# Mutating an antibody Fv against an archaeal DtxR family repressor

Our target was an archaeal DtxR family iron (metal) dependent repressor, or possibly one domain of it: MKTSEDREKYLESIDHFIREHGYARPLEIAEFLRVTPASVSQMLTKLSNDGLINYQKYRGMTISEKGMKVLENLNKKESSIYDLLKMVGCDEATAKEKACFFEHFIDDDLAEKFRNFTAKLKESKIDLPA

We started from this antibody Fv, with heavy (H:) and light (L:) chains each numbered sequentially: VH: EVQLVESGGGLIQPGGSLRLSCVVSGFTISDYWMSWIRQAPGKGLEWVSVIDIEGNISYADSVKGRFTISRDSSQNTLYLQMNSLRAEDTAVYYCARLDDEESAWGQGTLVTVSS VL: DIQMTQSPSPLSASVGDRVTITCQASQDINIKLNWYQQKPGKAPKLLIHDASNLQAGVPSRFSGSGSGTDFTFTISSLQPEDIATYYCQQDLAFPFTFGGGTKVEIK

Structure prediction before any mutation:
Amino acid sequence: MKTSEDREKYLESIDHFIREHGYARPLEIAEFLRVTPASVSQMLTKLSNDGLINYQKYRGMTISEKGMKVLENLNKKESSIYDLLKMVGCDEATAKEKACFFEHFIDDDLAEKFRNFTAKLKESKIDLPA
Amino acid sequence: EVQLVESGGGLIQPGGSLRLSCVVSGFTISDYWMSWIRQAPGKGLEWVSVIDIEGNISYADSVKGRFTISRDSSQNTLYLQMNSLRAEDTAVYYCARLDDEESAWGQGTLVTVSS
Amino acid sequence: DIQMTQSPSPLSASVGDRVTITCQASQDINIKLNWYQQKPGKAPKLLIHDASNLQAGVPSRFSGSGSGTDFTFTISSLQPEDIATYYCQQDLAFPFTFGGGTKVEIK
Repeated sequence: MKTSEDREKYLESIDHFIREHGYARPLEIAEFLRVTPASVSQMLTKLSNDGLINYQKYRGMTISEKGMKVLENLNKKESSIYDLLKMVGCDEATAKEKACFFEHFIDDDLAEKFRNFTAKLKESKIDLPA
Repeated sequence: EVQLVESGGGLIQPGGSLRLSCVVSGFTISDYWMSWIRQAPGKGLEWVSVIDIEGNISYADSVKGRFTISRDSSQNTLYLQMNSLRAEDTAVYYCARLDDEESAWGQGTLVTVSS
Repeated sequence: DIQMTQSPSPLSASVGDRVTITCQASQDINIKLNWYQQKPGKAPKLLIHDASNLQAGVPSRFSGSGSGTDFTFTISSLQPEDIATYYCQQDLAFPFTFGGGTKVEIK
């Protein structure tokens, strides 16, 4: 697990547990992502060295300002894909699932194009598929 | 100044019970992972139990069901309740504050389990 | 359980010698390995965390390295005050397990 996609998934997992419990524990991350404790340790160290999290085993972990910017960008990408999927007629569950999946595969330029396109459609009041 | 002072050790017969205490000063006990580690005479170190900041607890298999770790934040004290003691529980018991940068250990208290 | 195997044990060396202690984990522990020093009649003292990070106040002659399963602890120039038993310990997963210890003695 060595791609930017893997780092993004870990960062999202950490954010999830911090929001749900007020803390993130390596064992819970391991269970959630279905990876070994050693793999979690390796990635947490990498994220800390890259400045995306602050991590000490006995003090817990927090997401740095840099890490929060990565998460904000992922949320923007997810929102742009979600909006598009809803406009083409996807139901709520499908739109959420697929937006979450696709956000790791689009770059900032493409996400911006999706946002601009959906904004233009809303202004034009064009009838959309049912 | 950070200090950890264990007490409650002594001589006890197999099957008996003891409660160890560790009074800490210089820090708030609930802000750190706190642990018990033991060392049988002339032997190596063995981890016994830990309570983390969130109150989650883990035990070594050799003591599960017999030992209970707890803390009292109002008295800044860590406890180890030891029940159904066995000869192999004979050891010096250390109280420790676990931290990558601010690790601290007490001087230990001796528990001897002998008939 | 993750077993930790230390060698050598015991170790005799002269003042000024380079001393090397190895520690092997039974499975991958990444860098989650600590080194402790215990002098006779005293509590253990943490010297190194996460394989290579020296505690504050620990002399620079002490060092650690390794990752995965194989780890090394080195005293670059043995001093009389370094007579002690040294333990490795993994803190990746419960139970936190210690090596058997290496008693370092002066010849």

The structures were all computed, and every change in binding was a model's prediction about the interface, never a measurement.

## H:Glu54 to Gln

The first step changed H:Glu54 to Gln, in CDR-H2, where the glutamate lay against the target's Tyr23. Predicted affinity rose, and this variant became the incumbent, the design to beat.

The glutamine leaned on the same tyrosine, so the contacts alone did not explain the gain. Perhaps a neutral amide was easier than a charged carboxylate to shield from water beside that ring.

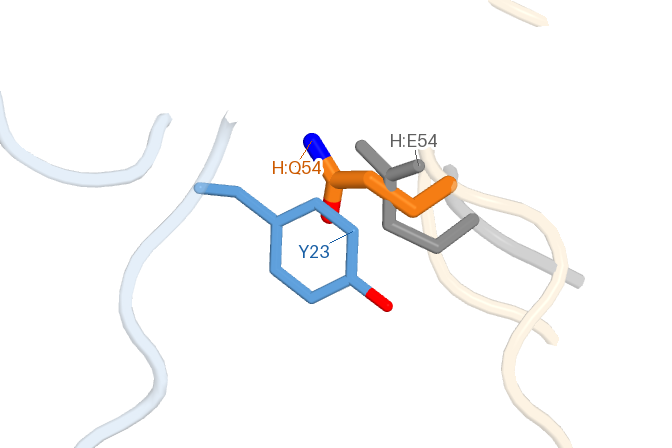
H:Glu54 to Gln beside the target's Tyr23, with the old side chain in gray, the new one in orange and target residues in blue. The close-ups each come from a single predicted structure, whose polar contacts are dashed; the text follows the consensus of the predictions, so the two can differ.

## H:Glu102 to Asp

Next, in CDR-H3, we shortened H:Glu102 to Asp. In the incumbent, the glutamate only grazed the target's Arg59. Predicted affinity held about level, and we kept the glutamate.

The aspartate had no consistent contact with the target. Apparently, giving up so marginal a contact cost little.

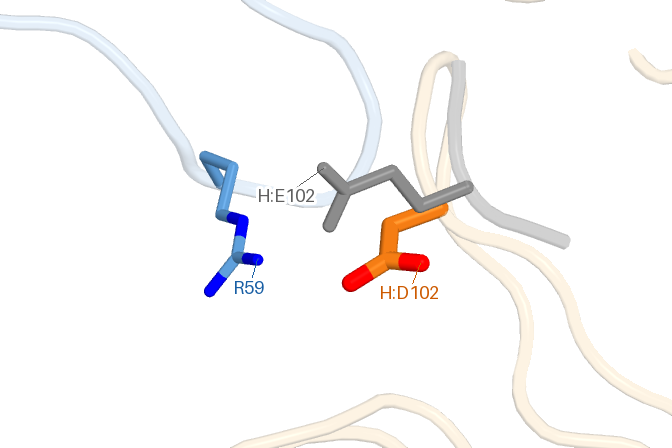
H:Glu102 to Asp, shown with the target's Arg59.

## L:Phe94 to Asp

Over in CDR-L3, we changed L:Phe94 to Asp, at a position with no lasting target contact. Predicted affinity fell sharply, and the mutation was dropped.

The model could no longer place the antibody with confidence, and no lost contact accounted for that. The ring may have supported the loop's shape, or a charge may have been unwelcome there.

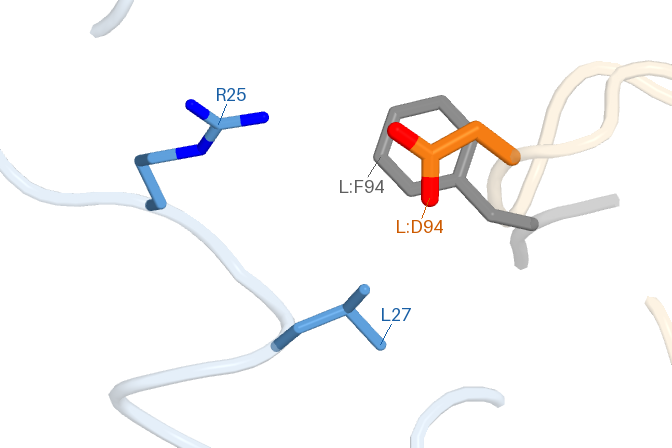
L:Phe94 to Asp, with the target's Arg25 and Leu27.

## H:Asp100 to Ser

Back in CDR-H3, H:Asp100 lay against the target's Lys57 and formed a salt bridge with it. When we changed H:Asp100 to Ser, predicted affinity fell, so the incumbent stood.

The serine merely brushed the target's Lys57 and Tyr58. A short, neutral hydroxyl cannot pair charges with a lysine, which probably explained the loss.

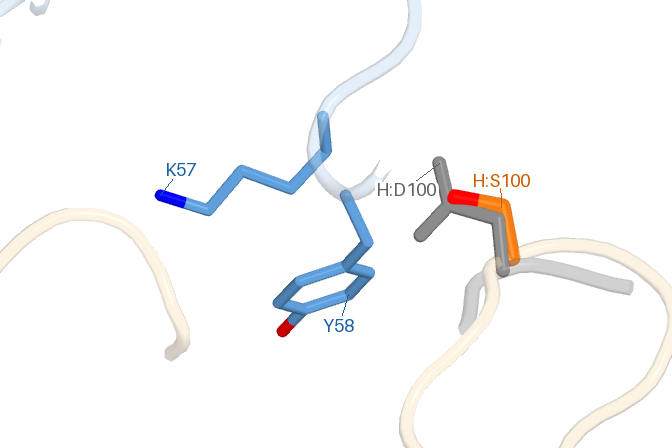
H:Asp100 to Ser, near the target's Lys57 and Tyr58.

## H:Asp99 to Gln

One position earlier, we tried H:Asp99 to Gln. This aspartate made a salt bridge with the target's Arg59. The result was a steep fall in predicted affinity, and the aspartate stayed.

No reliable binding arrangement emerged. Glutamine can hydrogen bond to arginine, but it is longer than aspartate and uncharged, so the salt bridge had likely been an anchor.

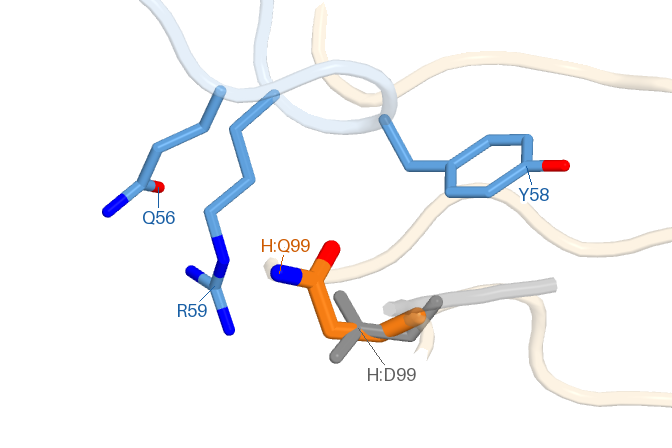
H:Asp99 to Gln, with the target's Gln56, Tyr58 and Arg59.

## H:Trp33 to Val

We then changed H:Trp33 to Val, in CDR-H1. The tryptophan rested against the target's Tyr58 and hydrogen bonded to its backbone. Predicted affinity fell far below the incumbent's, and we discarded the variant.

Its placement on the target was uncertain. Valine has neither the broad face of an indole nor its hydrogen bond donor, and both may have mattered.

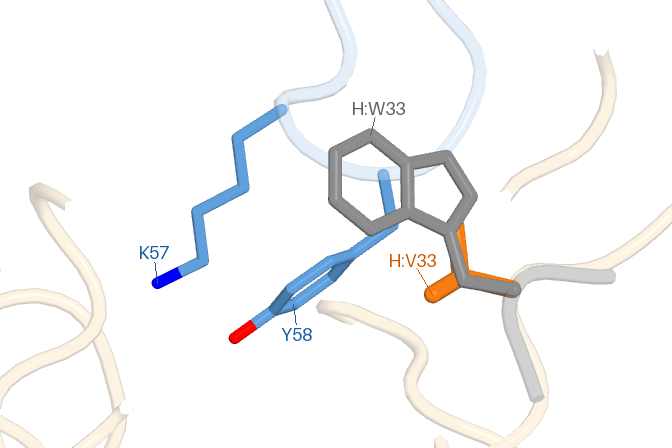
H:Trp33 to Val, beside the target's Lys57 and Tyr58.

## L:Asp91 to Ser

This step took L:Asp91 to Ser, in CDR-L3. The aspartate nestled against the target's Lys57 and Tyr58, with a salt bridge to the lysine and a hydrogen bond to the tyrosine. Here predicted affinity fell heavily, leaving the incumbent in place.

The model found no convincing way to seat the variant. Serine presumably lacked the charge and reach to hold both neighbors at once.

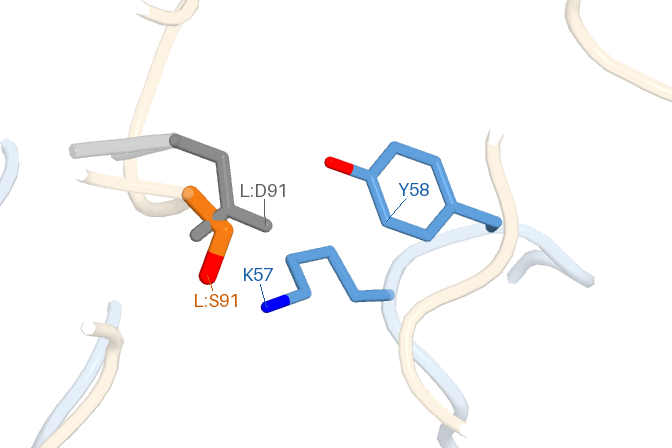
L:Asp91 to Ser, with the variant overlaid on the earlier design's pose beside the target's Lys57 and Tyr58.

## H:Trp33 to Tyr

We returned to the tryptophan that lay on the target's Tyr58 and bonded to its backbone, this time changing H:Trp33 to Tyr. Predicted affinity fell, though less than with valine, and we retained the tryptophan.

The new ring still pressed against Tyr58, but the backbone hydrogen bond was gone. Together, the two variants suggested that an aromatic ring did part of the job, while the indole's size and NH group did the rest.

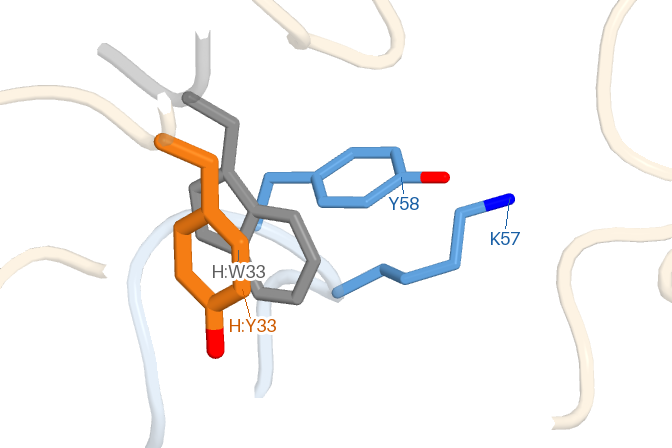
H:Trp33 to Tyr, with the target's Lys57 and Tyr58.

## L:Asn30 to Gln

In CDR-L1, we lengthened L:Asn30 to Gln. The asparagine sat against Ala38, Ser41 and Gln42 on a target helix, and hydrogen bonded to Ser41. A large fall in predicted affinity followed, so this mutation was set aside.

The modelled complex was too uncertain to read contacts from. Possibly the extra methylene carried the polar amide past its partner, with nothing gained in return.

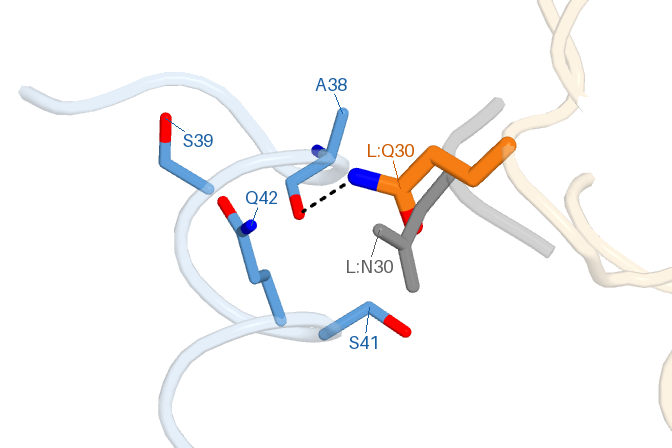
L:Asn30 to Gln, alongside the target's Ala38, Ser39, Ser41 and Gln42.

## L:Leu92 to Lys

Then came L:Leu92 to Lys, in CDR-L3, where the leucine covered Pro37 and Ala38 of the same target helix. Predicted affinity fell a long way, and the leucine remained.

The model gave no trustworthy placement. Proline and alanine offer a small nonpolar patch, which likely suited leucine much better than a flexible side chain ending in a charge.

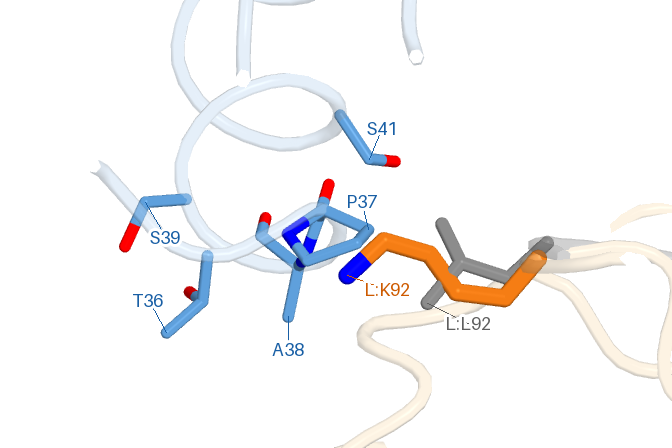
L:Leu92 to Lys, with the variant superimposed on the earlier design's pose near the target's Thr36, Pro37, Ala38, Ser39 and Ser41.

## L:Asn30 to Phe

We revisited the asparagine that touched the target's Ala38, Ser41 and Gln42 and hydrogen bonded to Ser41, now changing L:Asn30 to Phe. Predicted affinity rose, giving us a new incumbent that also carried H:Gln54.

The ring lay along the target's Ser41, Gln42 and Thr45, reaching farther down the helix. The hydrogen bond and the Ala38 contact disappeared, as did a contact between H:Tyr32 and the target's Arg59.

So that hydrogen bond was dispensable, and bulk alone could hardly explain the glutamine result. A flat, nonpolar face probably fitted this stretch of helix better than either amide.

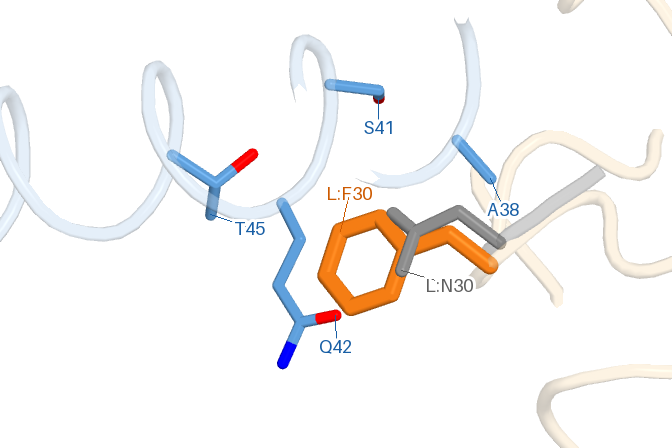
L:Asn30 to Phe, with the target's Ala38, Ser41, Gln42 and Thr45.

## L:Phe96 to Trp

In CDR-L3, we enlarged L:Phe96 to Trp. The phenylalanine was in contact with the target's Lys57 and Tyr58. With the tryptophan, predicted affinity fell, and we did not carry it forward.

The bigger ring only skimmed those residues, and other contacts shifted. H:Glu102 lost the salt bridge it made with Arg59 in this incumbent, and L:Asp91 no longer lay against Tyr58. Meanwhile, H:Asp31 gained a backbone hydrogen bond to Arg59, and H:Asp100 met Tyr58. The indole seemed to have disturbed a close fit.

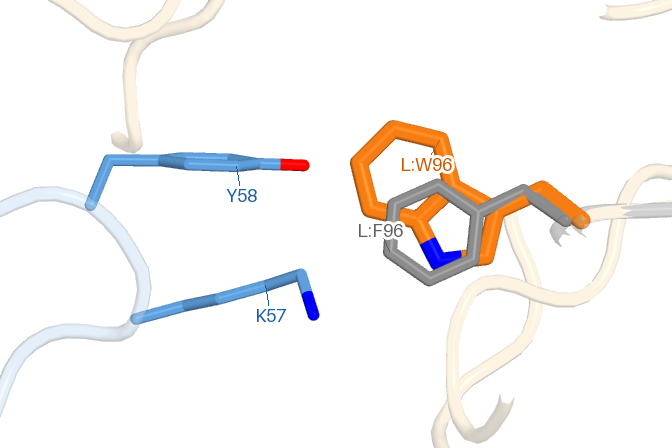
L:Phe96 to Trp, next to the target's Lys57 and Tyr58.

## H:Asp31 to Ser

We next changed H:Asp31 to Ser, in CDR-H1. In the incumbent, this aspartate had no persistent target contact. Predicted affinity was essentially unchanged, and so the incumbent stayed.

The serine did not engage the target either, which suggested that this side chain contributed little.

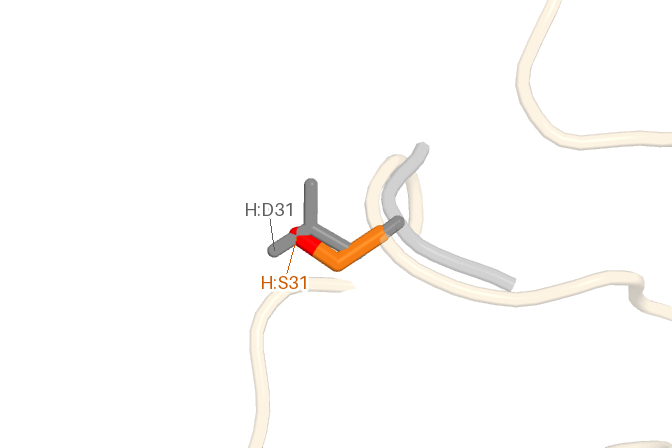
H:Asp31 to Ser, with no target residue close enough to be drawn.

## L:Lys32 to Asp

In CDR-L1, we reversed a charge by changing L:Lys32 to Asp. The lysine made only glancing contact with the target's Ser41 and Lys57. Predicted affinity rose, and the variant took over as incumbent.

The aspartate hydrogen bonded to Ser41 and settled against Lys57 in a salt bridge. L:Asp50 and L:Asp91 also gained salt bridges to that lysine, while L:Asp91 gave up a backbone hydrogen bond to it. (The L:Asp91 salt bridge had come and gone across incumbents.) Most likely, replacing a repelling positive charge with a negative one let an acidic pocket form around Lys57.

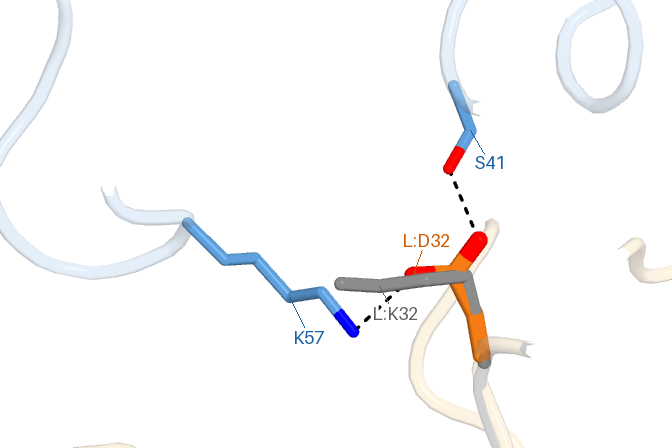
L:Lys32 to Asp, with the target's Ser41 and Lys57.

## H:Leu98 to Ile

In CDR-H3, we changed H:Leu98 to Ile, where the leucine leaned on the target's Tyr58. Predicted affinity hardly moved, and we kept the leucine.

The isoleucine made the same contact, and H:Asp100 picked up a contact with Tyr58 too. Either branched, nonpolar side chain appeared to serve.

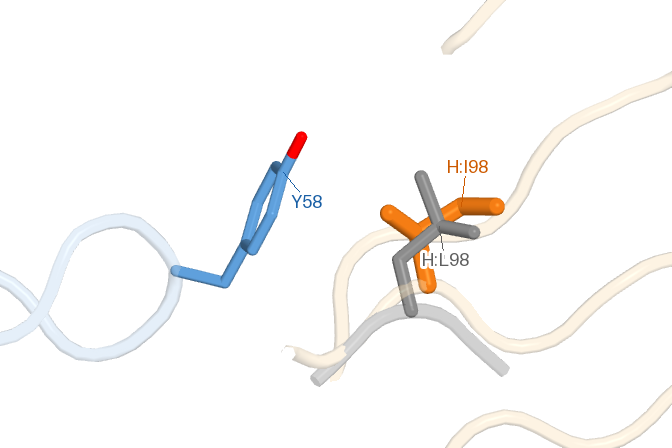
H:Leu98 to Ile, beside the target's Tyr58.

## The resulting design and the target's preferences

The best design carried H:Glu54 to Gln, L:Asn30 to Phe and L:Lys32 to Asp. Its predicted affinity was far above that of the starting antibody, and its interface was modelled with confidence.

Its sequence was: VH: EVQLVESGGGLIQPGGSLRLSCVVSGFTISDYWMSWIRQAPGKGLEWVSVIDIQGNISYADSVKGRFTISRDSSQNTLYLQMNSLRAEDTAVYYCARLDDEESAWGQGTLVTVSS VL: DIQMTQSPSPLSASVGDRVTITCQASQDIFIDLNWYQQKPGKAPKLLIHDASNLQAGVPSRFSGSGSGTDFTFTISSLQPEDIATYYCQQDLAFPFTFGGGTKVEIK

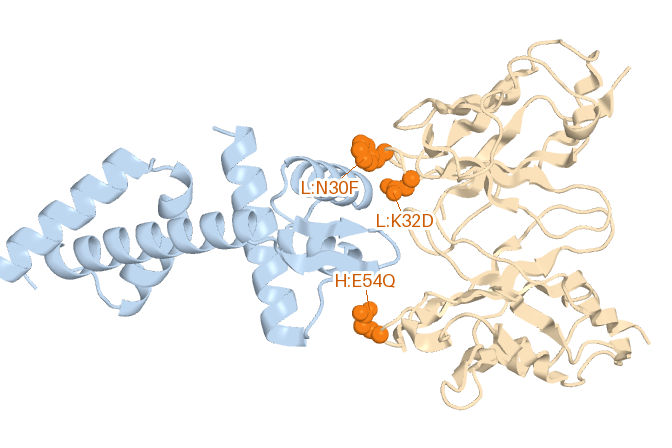
The whole final complex, with the target in pale blue, the binder in pale orange and the side chains that differ from the start as orange spheres.

So what did this target want? Above all, the predictions favored acids and rings around its Lys57, Tyr58 and Arg59. Lys57 paired with L:Asp32, L:Asp50 and L:Asp91, while Arg59 paired with H:Asp99 and H:Glu102. Tyr58 was best served by H:Trp33, with its ring and backbone hydrogen bond, alongside a branched nonpolar residue at H:98.

On the target's helix, the predictions favored nonpolar cover: L:Leu92 over Pro37 and Ala38, and L:Phe30 along Ser41, Gln42 and Thr45. Beside the target's Tyr23, they preferred neutral H:Gln54 to glutamate.

They argued against neutral replacements for H:Asp99, H:Asp100 or L:Asp91, a smaller residue at H:33, lysine at L:32 or L:92, glutamine at L:30 and tryptophan at L:96. They also disfavored aspartate in place of L:Phe94, a reminder that a residue without steady target contact could still matter to the modelled complex.